An isoleucine on one strand of the sporulation protein YqfC, from Eubacteriales, formed the hub of the site studied here. The starting binder, a 117-residue nanobody, met this residue in two ways, resting against its hydrocarbon side chain and hydrogen bonding to its backbone. All the structures and binding effects described here were computed, and none was measured.

Target sequence: MRGEPGLKKKKKEIRIKETEYKKSRAERIAEALDLPKDIVLNLPKLIFTGNRELFIENYQGIVEYSDTVIRLNTSDCLLKVTGRGLGIKNIATEEITLCGDIKSLEFS

Starting nanobody: EVQLVESGGGLVQPGGSLRLSCAASGGTFSDDIMGWFRQAPGKEREFVAAINFSSGGTAYADSVKGRFTISADNSKNTAYLQMNSLKPEDTAVYYCAKILGSYFDDWGQGTLVTVSS

Predicted structure:
Amino acid sequence: MRGEPGLKKKKKEIRIKETEYKKSRAERIAEALDLPKDIVLNLPKLIFTGNRELFIENYQGIVEYSDTVIRLNTSDCLLKVTGRGLGIKNIATEEITLCGDIKSLEFS
Amino acid sequence: EVQLVESGGGLVQPGGSLRLSCAASGGTFSDDIMGWFRQAPGKEREFVAAINFSSGGTAYADSVKGRFTISADNSKNTAYLQMNSLKPEDTAVYYCAKILGSYFDDWGQGTLVTVSS
Repeated sequence: MRGEPGLKKKKKEIRIKETEYKKSRAERIAEALDLPKDIVLNLPKLIFTGNRELFIENYQGIVEYSDTVIRLNTSDCLLKVTGRGLGIKNIATEEITLCGDIKSLEFS
Repeated sequence: EVQLVESGGGLVQPGGSLRLSCAASGGTFSDDIMGWFRQAPGKEREFVAAINFSSGGTAYADSVKGRFTISADNSKNTAYLQMNSLKPEDTAVYYCAKILGSYFDDWGQGTLVTVSS
């Protein structure tokens, strides 16, 4: 059995409530067509299974990847996952599942 | 026992292209995630791209997305990294490895890519 260790990074302003007062064009189209907003707006969808797995939809790319920090770019923000033994459990079309001992998630 | 052999590195001018290969022998990639990593002199090894052979799903480092394309040929047990629009900062030794959750299966010796005028 082969195995190798090793192998071996936000500032978001306070959200202005623009989405509630001024709906974007894409948001208005989604409502008119009865479409899920997260699909139309390309927002990331995050699902944790405990602190051991993080499933992410609609990410754009990996900015940093190590066993202690994984950063991902999205359409809206940068995600920083910090922990121990972090890695990739699965990849599919625009979906990635991270694994490990996840300690924190930070939006920026 | 699976052995991974990287090839395709070389010297290329900025703006040029290279295609790297990662061939497996003694087994298959069929249920595996394979990743490309690179290490520049004096720097830590960093993630470049990964592909899931069964789903075809891909992941890229943000710094290479749009310039590099990872692909796989399951019949040849080979993964490819097509590198276009190369920049001097892409200069590194490139390694492939199987990704098994938080750890990686056997690294090869790597293949050197030098981008310089």

Residues are numbered sequentially along each chain, not by an antibody scheme. The isoleucine was target Ile91, and it was approached by Asn52, Ser55 and Ala59 from CDR2, the nanobody's second binding loop. In the nanobody framework, Phe37 and Phe47 lay against target Tyr65, while Tyr60 and Asp62 made backbone hydrogen bonds with target Ile62. The third loop, CDR3, reached target Gly85, Ile88 and Tyr65. Each mutant was made from the running best and compared with it.

The I99D mutant was predicted to diminish binding. Ile99, in CDR3, had only grazed target Tyr65 and Ile88, and the aspartate kept no steady contact at all. Nanobody Tyr103 came to rest on target Asp67, but Ser102 lost touch with target Gly85. A carboxylate is costly to shield from water, so it was probably a poor neighbor for this largely nonpolar patch.

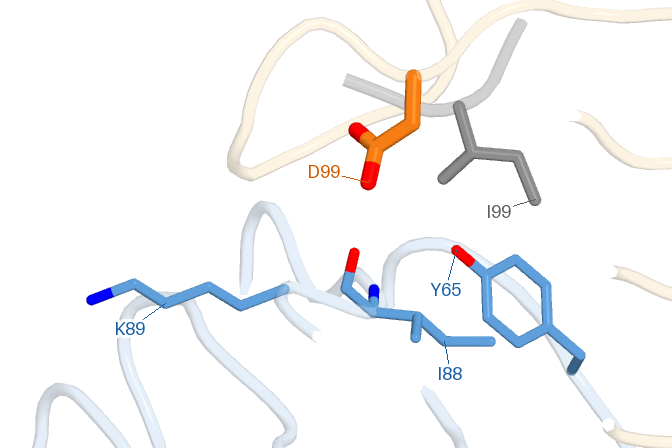
I99D near target Tyr65, Ile88 and Lys89, with the old side chain in gray, the new one in orange and the target's residues in blue. Here and below, any dashes link polar atoms that lie close in one sampled model; the text follows the consensus of the predictions, so the two can differ.

With Y103R and F104K together, predicted affinity decreased sharply, and no reliable binding arrangement emerged. In CDR3, Tyr103 had made no steady contact, whereas Phe104 had packed against target Tyr65. Trading that aromatic pairing for a flexible, charged lysine was a plausible cause, although the effects of the two new cations could not be separated.

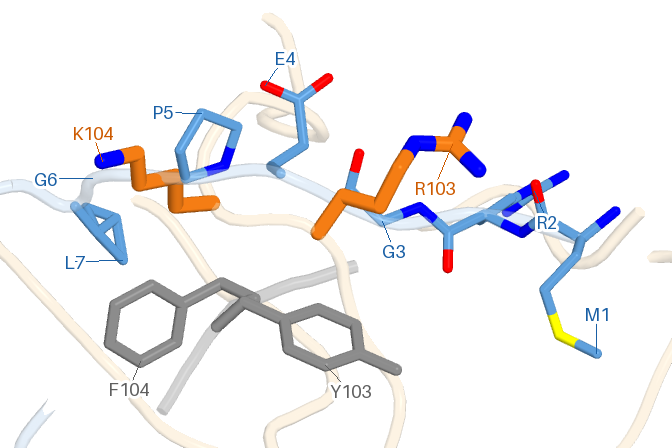
Y103R and F104K laid onto the earlier design's pose, with target residues Met1 through Leu7.

S102R, also in CDR3, was predicted to be strongly deleterious. The small serine had sat against target Gly85, and with arginine the complex could no longer be placed with confidence. Because glycine has no side chain, a partner can come very close to its backbone, and so close an approach may have left no room for a long, charged residue.

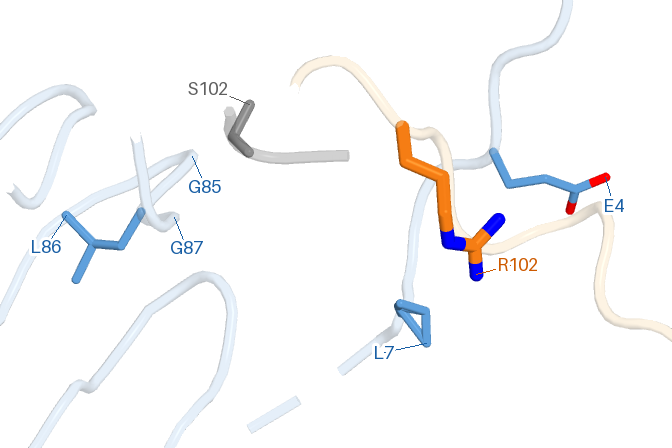
S102R laid onto the earlier design's pose, with target Glu4, Leu7, Gly85, Leu86 and Gly87.

Computed binding went far down for the mutant combining N52L and I99L, which had no dependable docked structure. Asn52 had hydrogen bonded to target Asn90 and to the backbone of Ile91, while also packing on Ile91. Leucine is similar in size but cannot make such bonds with its side chain. That loss seemed a likelier cause than the modest reshaping of residue 99, at the edge of target Tyr65 and Ile88, but neither mutation was tested alone.

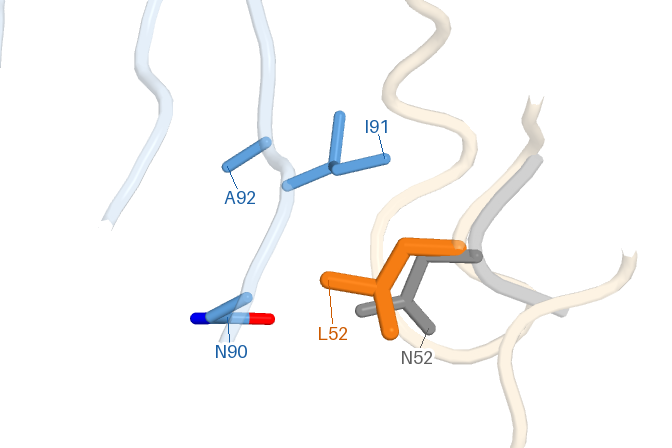
N52L laid onto the earlier design's pose, with target Asn90, Ile91 and Ala92.

The pairing of D105G with D106N was far inferior by the score. Neither CDR3 aspartate had held a steady contact with the target, yet the mutant's placement became uncertain. The contacts did not explain this. Removing the negative charges and adding a flexible glycine might have altered the shape of the loop.

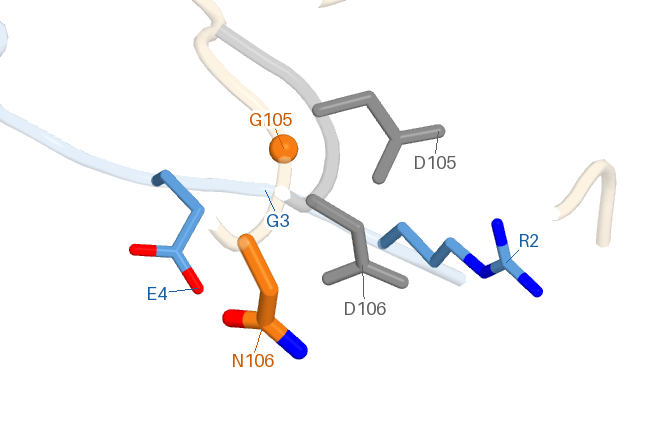
D105G and D106N laid onto the earlier design's pose, with target Arg2, Gly3 and Glu4.

T58A was predicted to boost binding, and this mutant became the running best. Thr58, in CDR2, had only brushed target Tyr59 and Ile91, and alanine did the same, so no new contact accounted for the gain. Dropping the branched threonine side chain may have let the neighboring nanobody residues settle more comfortably around target Ile91.

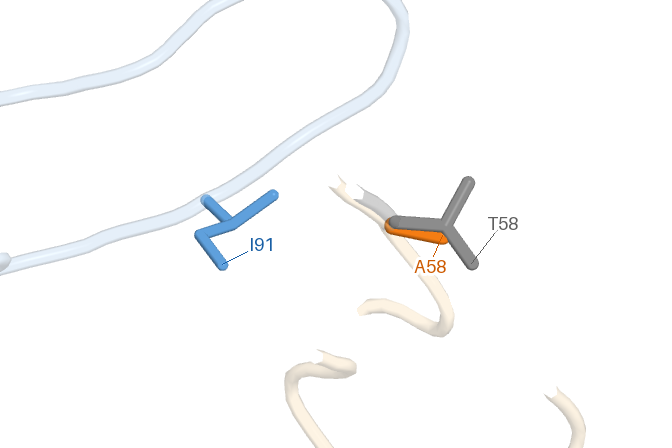
T58A beside target Ile91.

On this new background, N52W caused a large decrease in predicted affinity. The asparagine's hydrogen bonds to target Asn90 and the Ile91 backbone gave way to a complex with no well-defined arrangement. Here the position was changed alone. Tryptophan is much larger than asparagine and cannot reproduce its amide, which both donates and accepts hydrogen bonds. As with leucine, the result suggested that a nonpolar surface was no substitute for that compact polar group.

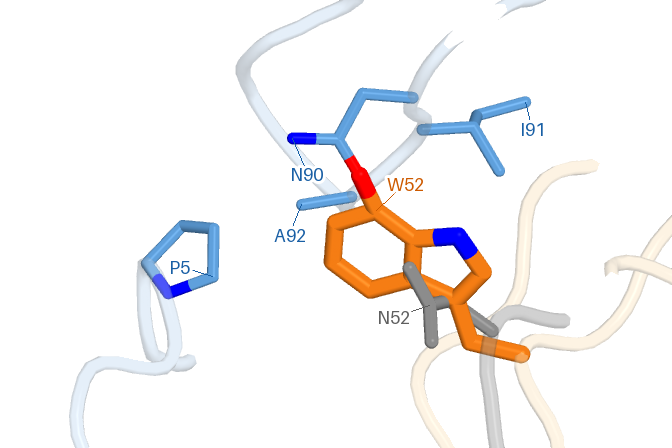
N52W with target Pro5, Asn90, Ile91 and Ala92.

A50W and G57I, made together in CDR2, were predicted to diminish binding greatly. Ala50 had lain just within reach of target Ile91, and Gly57 had skimmed Ile91, Ala92 and Thr93. The mutant yielded no trustworthy model of the complex. Light contact need not mean spare room, and either larger side chain, or both, could have crowded the target strand.

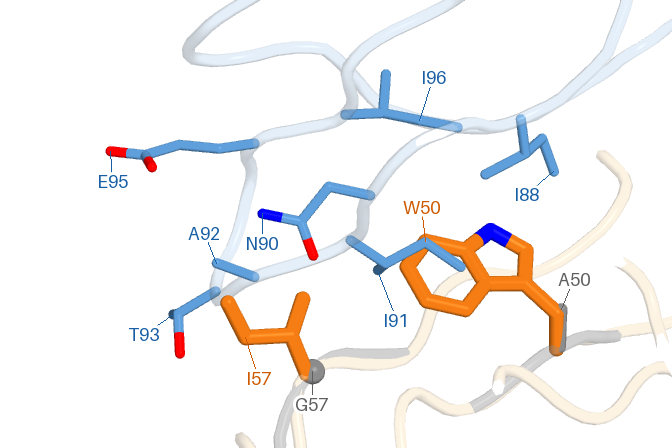
A50W and G57I laid onto the earlier design's pose, with target Ile88, Asn90, Ile91, Ala92, Thr93, Glu95 and Ile96.

The mutant carrying N52R and G101Y was predicted to be severely deleterious, and its position on the target was unresolved. Arginine can donate hydrogen bonds, but it is much longer than Asn52 and was unlikely to meet target Asn90 and Ile91 in the same geometry. In CDR3, Gly101 had made a backbone hydrogen bond with target Ile88, a close approach that a tyrosine ring might obstruct. Either mutation could have been responsible.

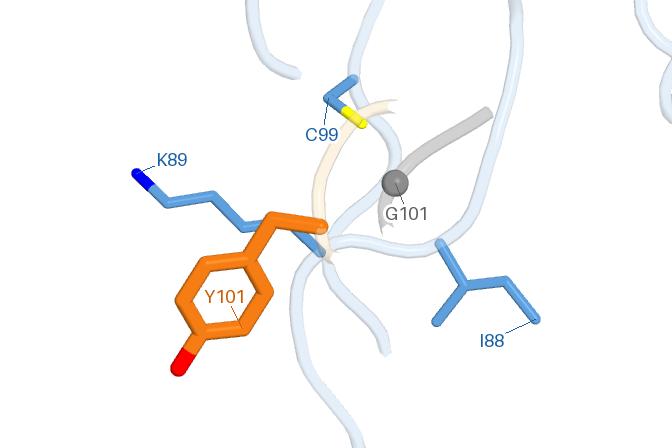
G101Y, from the mutant with N52R, laid onto the earlier design's pose with target Ile88, Lys89 and Cys99.

When A59E accompanied G101Y, computed binding again went steeply down, and no convincing complex was found. Ala59 had packed on target Ile91, so glutamate would have brought a charge up to a hydrocarbon side chain. The recurrence of Tyr101 cast suspicion on crowding near target Ile88, though in both mutants it came with another plausible source of harm.

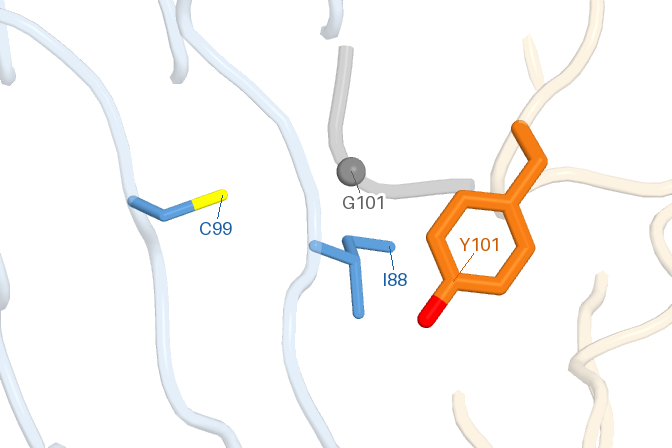
G101Y, from the mutant with A59E, laid onto the earlier design's pose with target Ile88 and Cys99.

S55N was predicted to be beneficial and was carried forward with T58A in the running best. Ser55, in CDR2, had hydrogen bonded to the backbone of target Ile91, and asparagine preserved that interaction. The partner was unchanged, so the contacts alone did not reveal the advantage. The slightly longer amide may have reached the backbone at a better distance or angle than the hydroxyl.

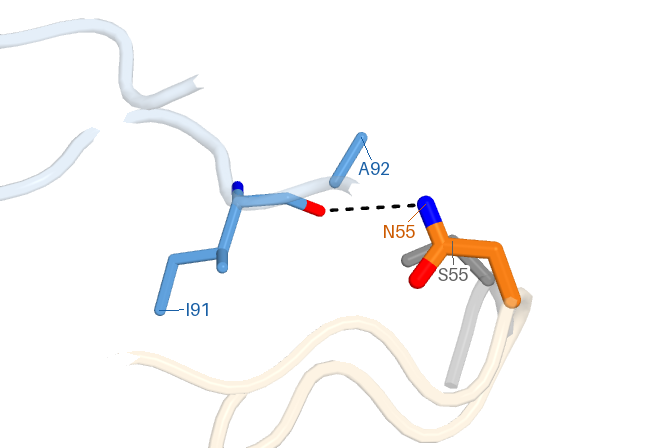
S55N beside target Ile91 and Ala92.

Together, G57A and I99T were predicted to be about neutral, and neither was kept. Ala57 packed on target Ile91 and Ala92, which glycine had merely skimmed. Thr99 stayed in faint contact with target Ile88 but no longer reached Tyr65. Within CDR3, the backbone hydrogen bond to target Ile88 passed from Gly101 to Ser102, which left target Gly85. Gains and losses may have cancelled, or each may have mattered little.

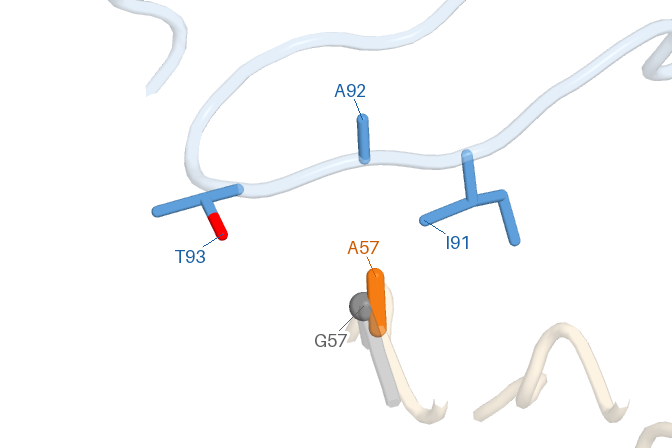
G57A with target Ile91, Ala92 and Thr93.

Predicted affinity decreased greatly with N55Y. The hydrogen bond from Asn55 to the backbone of target Ile91 disappeared, and the tyrosine made only glancing contact with Asn90 and Ile91. Tyrosine has a hydroxyl, as the original serine did, but carries it at the far end of a rigid ring. The position apparently needed a polar group close to the nanobody's own backbone.

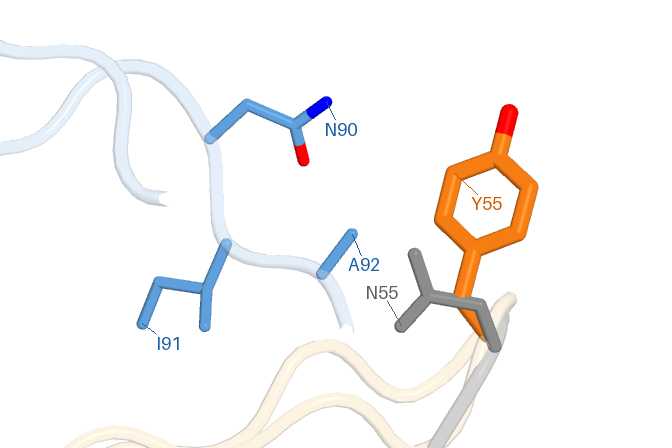
N55Y with target Asn90, Ile91 and Ala92.

The G101L mutant was far inferior to the running best by the score. Leucine packed against target Lys89, but the backbone hydrogen bond that Gly101 had made with target Ile88 was lost. Leucine has the same backbone groups as glycine, so its bulk or narrower range of backbone angles probably kept them from their partner. This single mutation was consistent with both Tyr101 mutants.

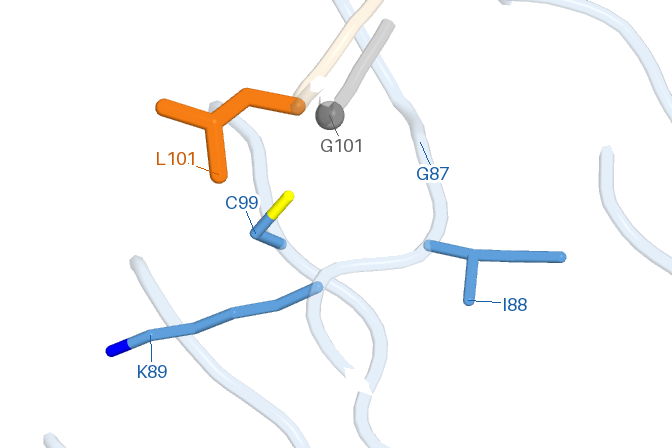
G101L with target Gly87, Ile88, Lys89 and Cys99.

With A59V, computed binding went down. Alanine had packed only on target Ile91, whereas valine touched target Tyr59 and Ile62 as well. A broader nonpolar contact therefore did not ensure a better prediction. The branched side chain may have been too large for the space, straining the fit next to the backbone pairing between nanobody Tyr60 and target Ile62.

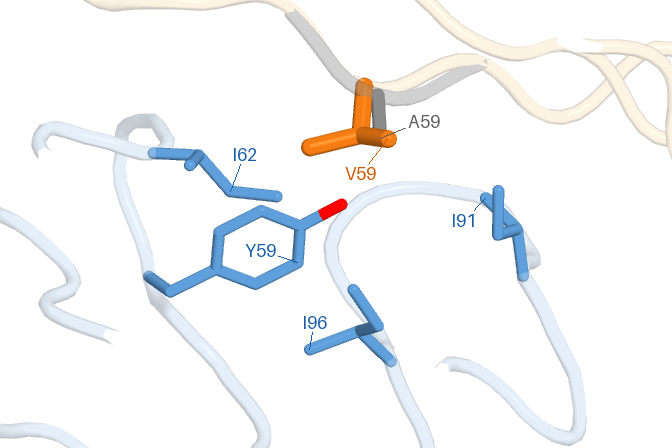
A59V among target Tyr59, Ile62, Ile91 and Ile96.

N55F was predicted to weaken binding greatly, and the complex lost any definite arrangement. Phenylalanine has no side-chain group that could replace the hydrogen bond from Asn55 to the backbone of target Ile91. Taken with serine, asparagine and tyrosine, it supported the inference that this position suited a short polar side chain and not an aromatic one.

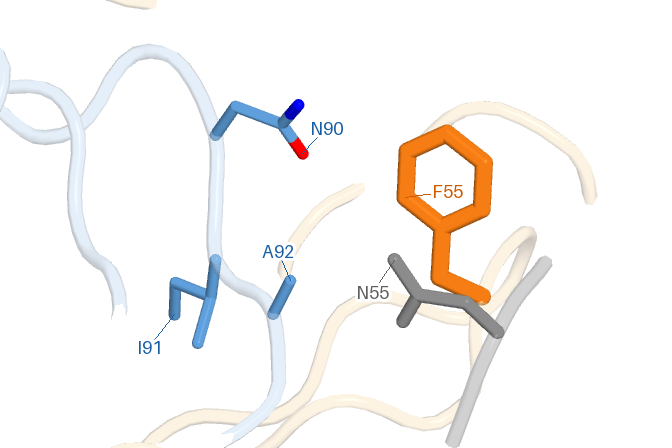
N55F laid onto the earlier design's pose, with target Asn90, Ile91 and Ala92.

For G57F, the predicted effect was strongly deleterious. The ring packed on target Ile91, Ala92 and Thr93, where glycine had made only slight contact. Nanobody Ile33 also gained contact with target Ile88, as did Ile99 with target Tyr65. However, nanobody Lys65 stopped packing on target Gln60, and Gly101 lost its backbone hydrogen bond to target Ile88. Such scattered changes suggested that the ring shifted the whole nanobody, at a cost the added packing did not repay.

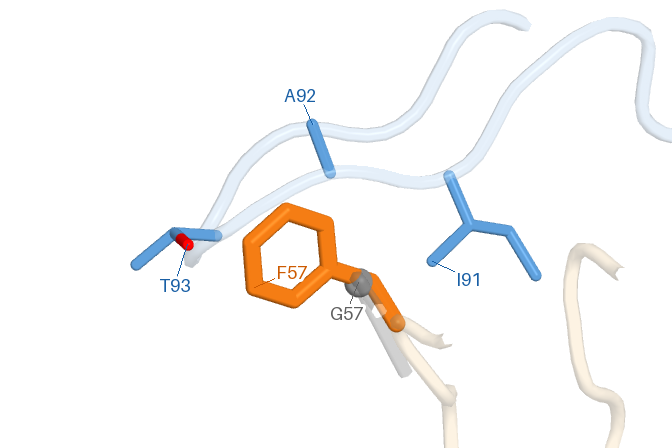
G57F with target Ile91, Ala92 and Thr93.

S102G combined with Y103H was predicted to boost binding, and the mutant became the running best. Ser102 had rested on target Gly85, whereas Gly102 took over from Gly101 the backbone hydrogen bond with target Ile88. Tyr103 had had no steady partner, but His103 packed on target Gly85 and Leu86 and hydrogen bonded to their backbones. Nanobody Ile99 and Phe104 both gained packing on target Ile88. Glycine's flexibility may have let CDR3 reseat itself while the compact, polar imidazole engaged the target loop, but neither mutation could be credited separately.

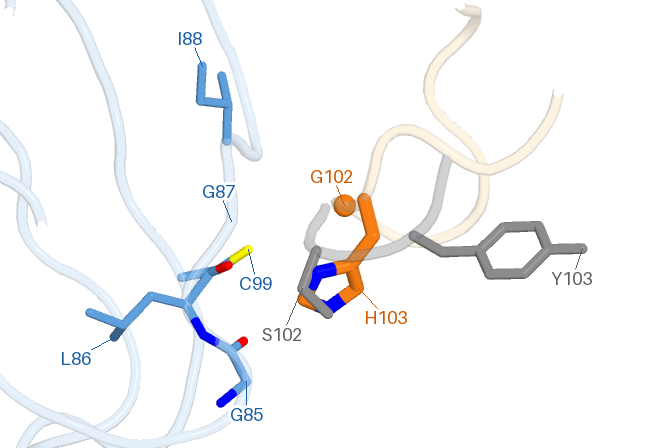
S102G and Y103H, with the old binder laid onto the new pose, near target Gly85, Leu86, Gly87, Ile88 and Cys99.

That mutant, carrying S55N, T58A, S102G and Y103H, was the best design overall. Its predicted binding was far better than that of the starting nanobody, and its interface was modelled with confidence.

Final nanobody: EVQLVESGGGLVQPGGSLRLSCAASGGTFSDDIMGWFRQAPGKEREFVAAINFSNGGAAYADSVKGRFTISADNSKNTAYLQMNSLKPEDTAVYYCAKILGGHFDDWGQGTLVTVSS

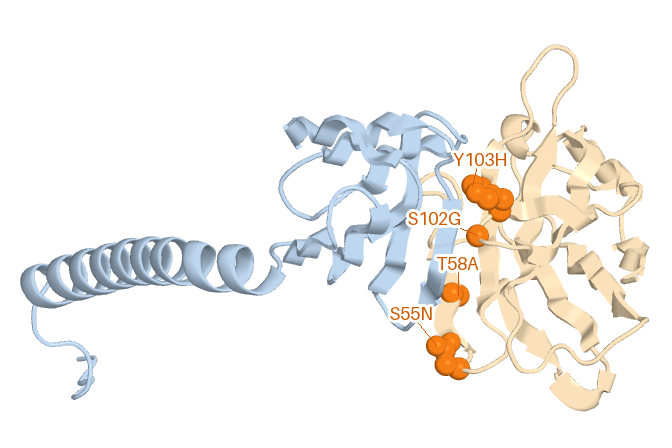
The whole final complex, with the target in pale blue, the nanobody in pale orange and the side chains that differ from the start as orange spheres.

Overall, the predictions favored a binder that fitted closely to this target's backbone. Around target Asn90 and Ile91, they favored short hydrogen-bonding side chains, with asparagine at nanobody positions 52 and 55, supported by small residues: glycine at 57 and alanine at 58 and 59. Along target Gly85 to Ile88, they favored a flexible CDR3, with Gly101 retained and Gly102 paired with His103, while nonpolar Ile99 and Phe104 covered Ile88.

The rest of the interface was retained but never varied on its own. Nanobody Phe37, Phe47 and Phe104 lay against target Tyr65, and Ile33 against target Asn90 and Ile91. Nanobody Tyr60 and Asp62 paired with the backbone of target Ile62, Asp62 also met target Val63 and Asn73, and nanobody Lys65 bonded to the backbone of target Gln60.

The predictions disfavored bulky side chains at nanobody positions 52, 55, 57 and 101, even valine at 59, aspartate at 99 and arginine at 102. They also disfavored the paired cations at 103 and 104 and the joint replacement of Asp105 and Asp106. Extra packing was repeatedly a poor exchange when it came at the expense of a hydrogen bond to the target's backbone.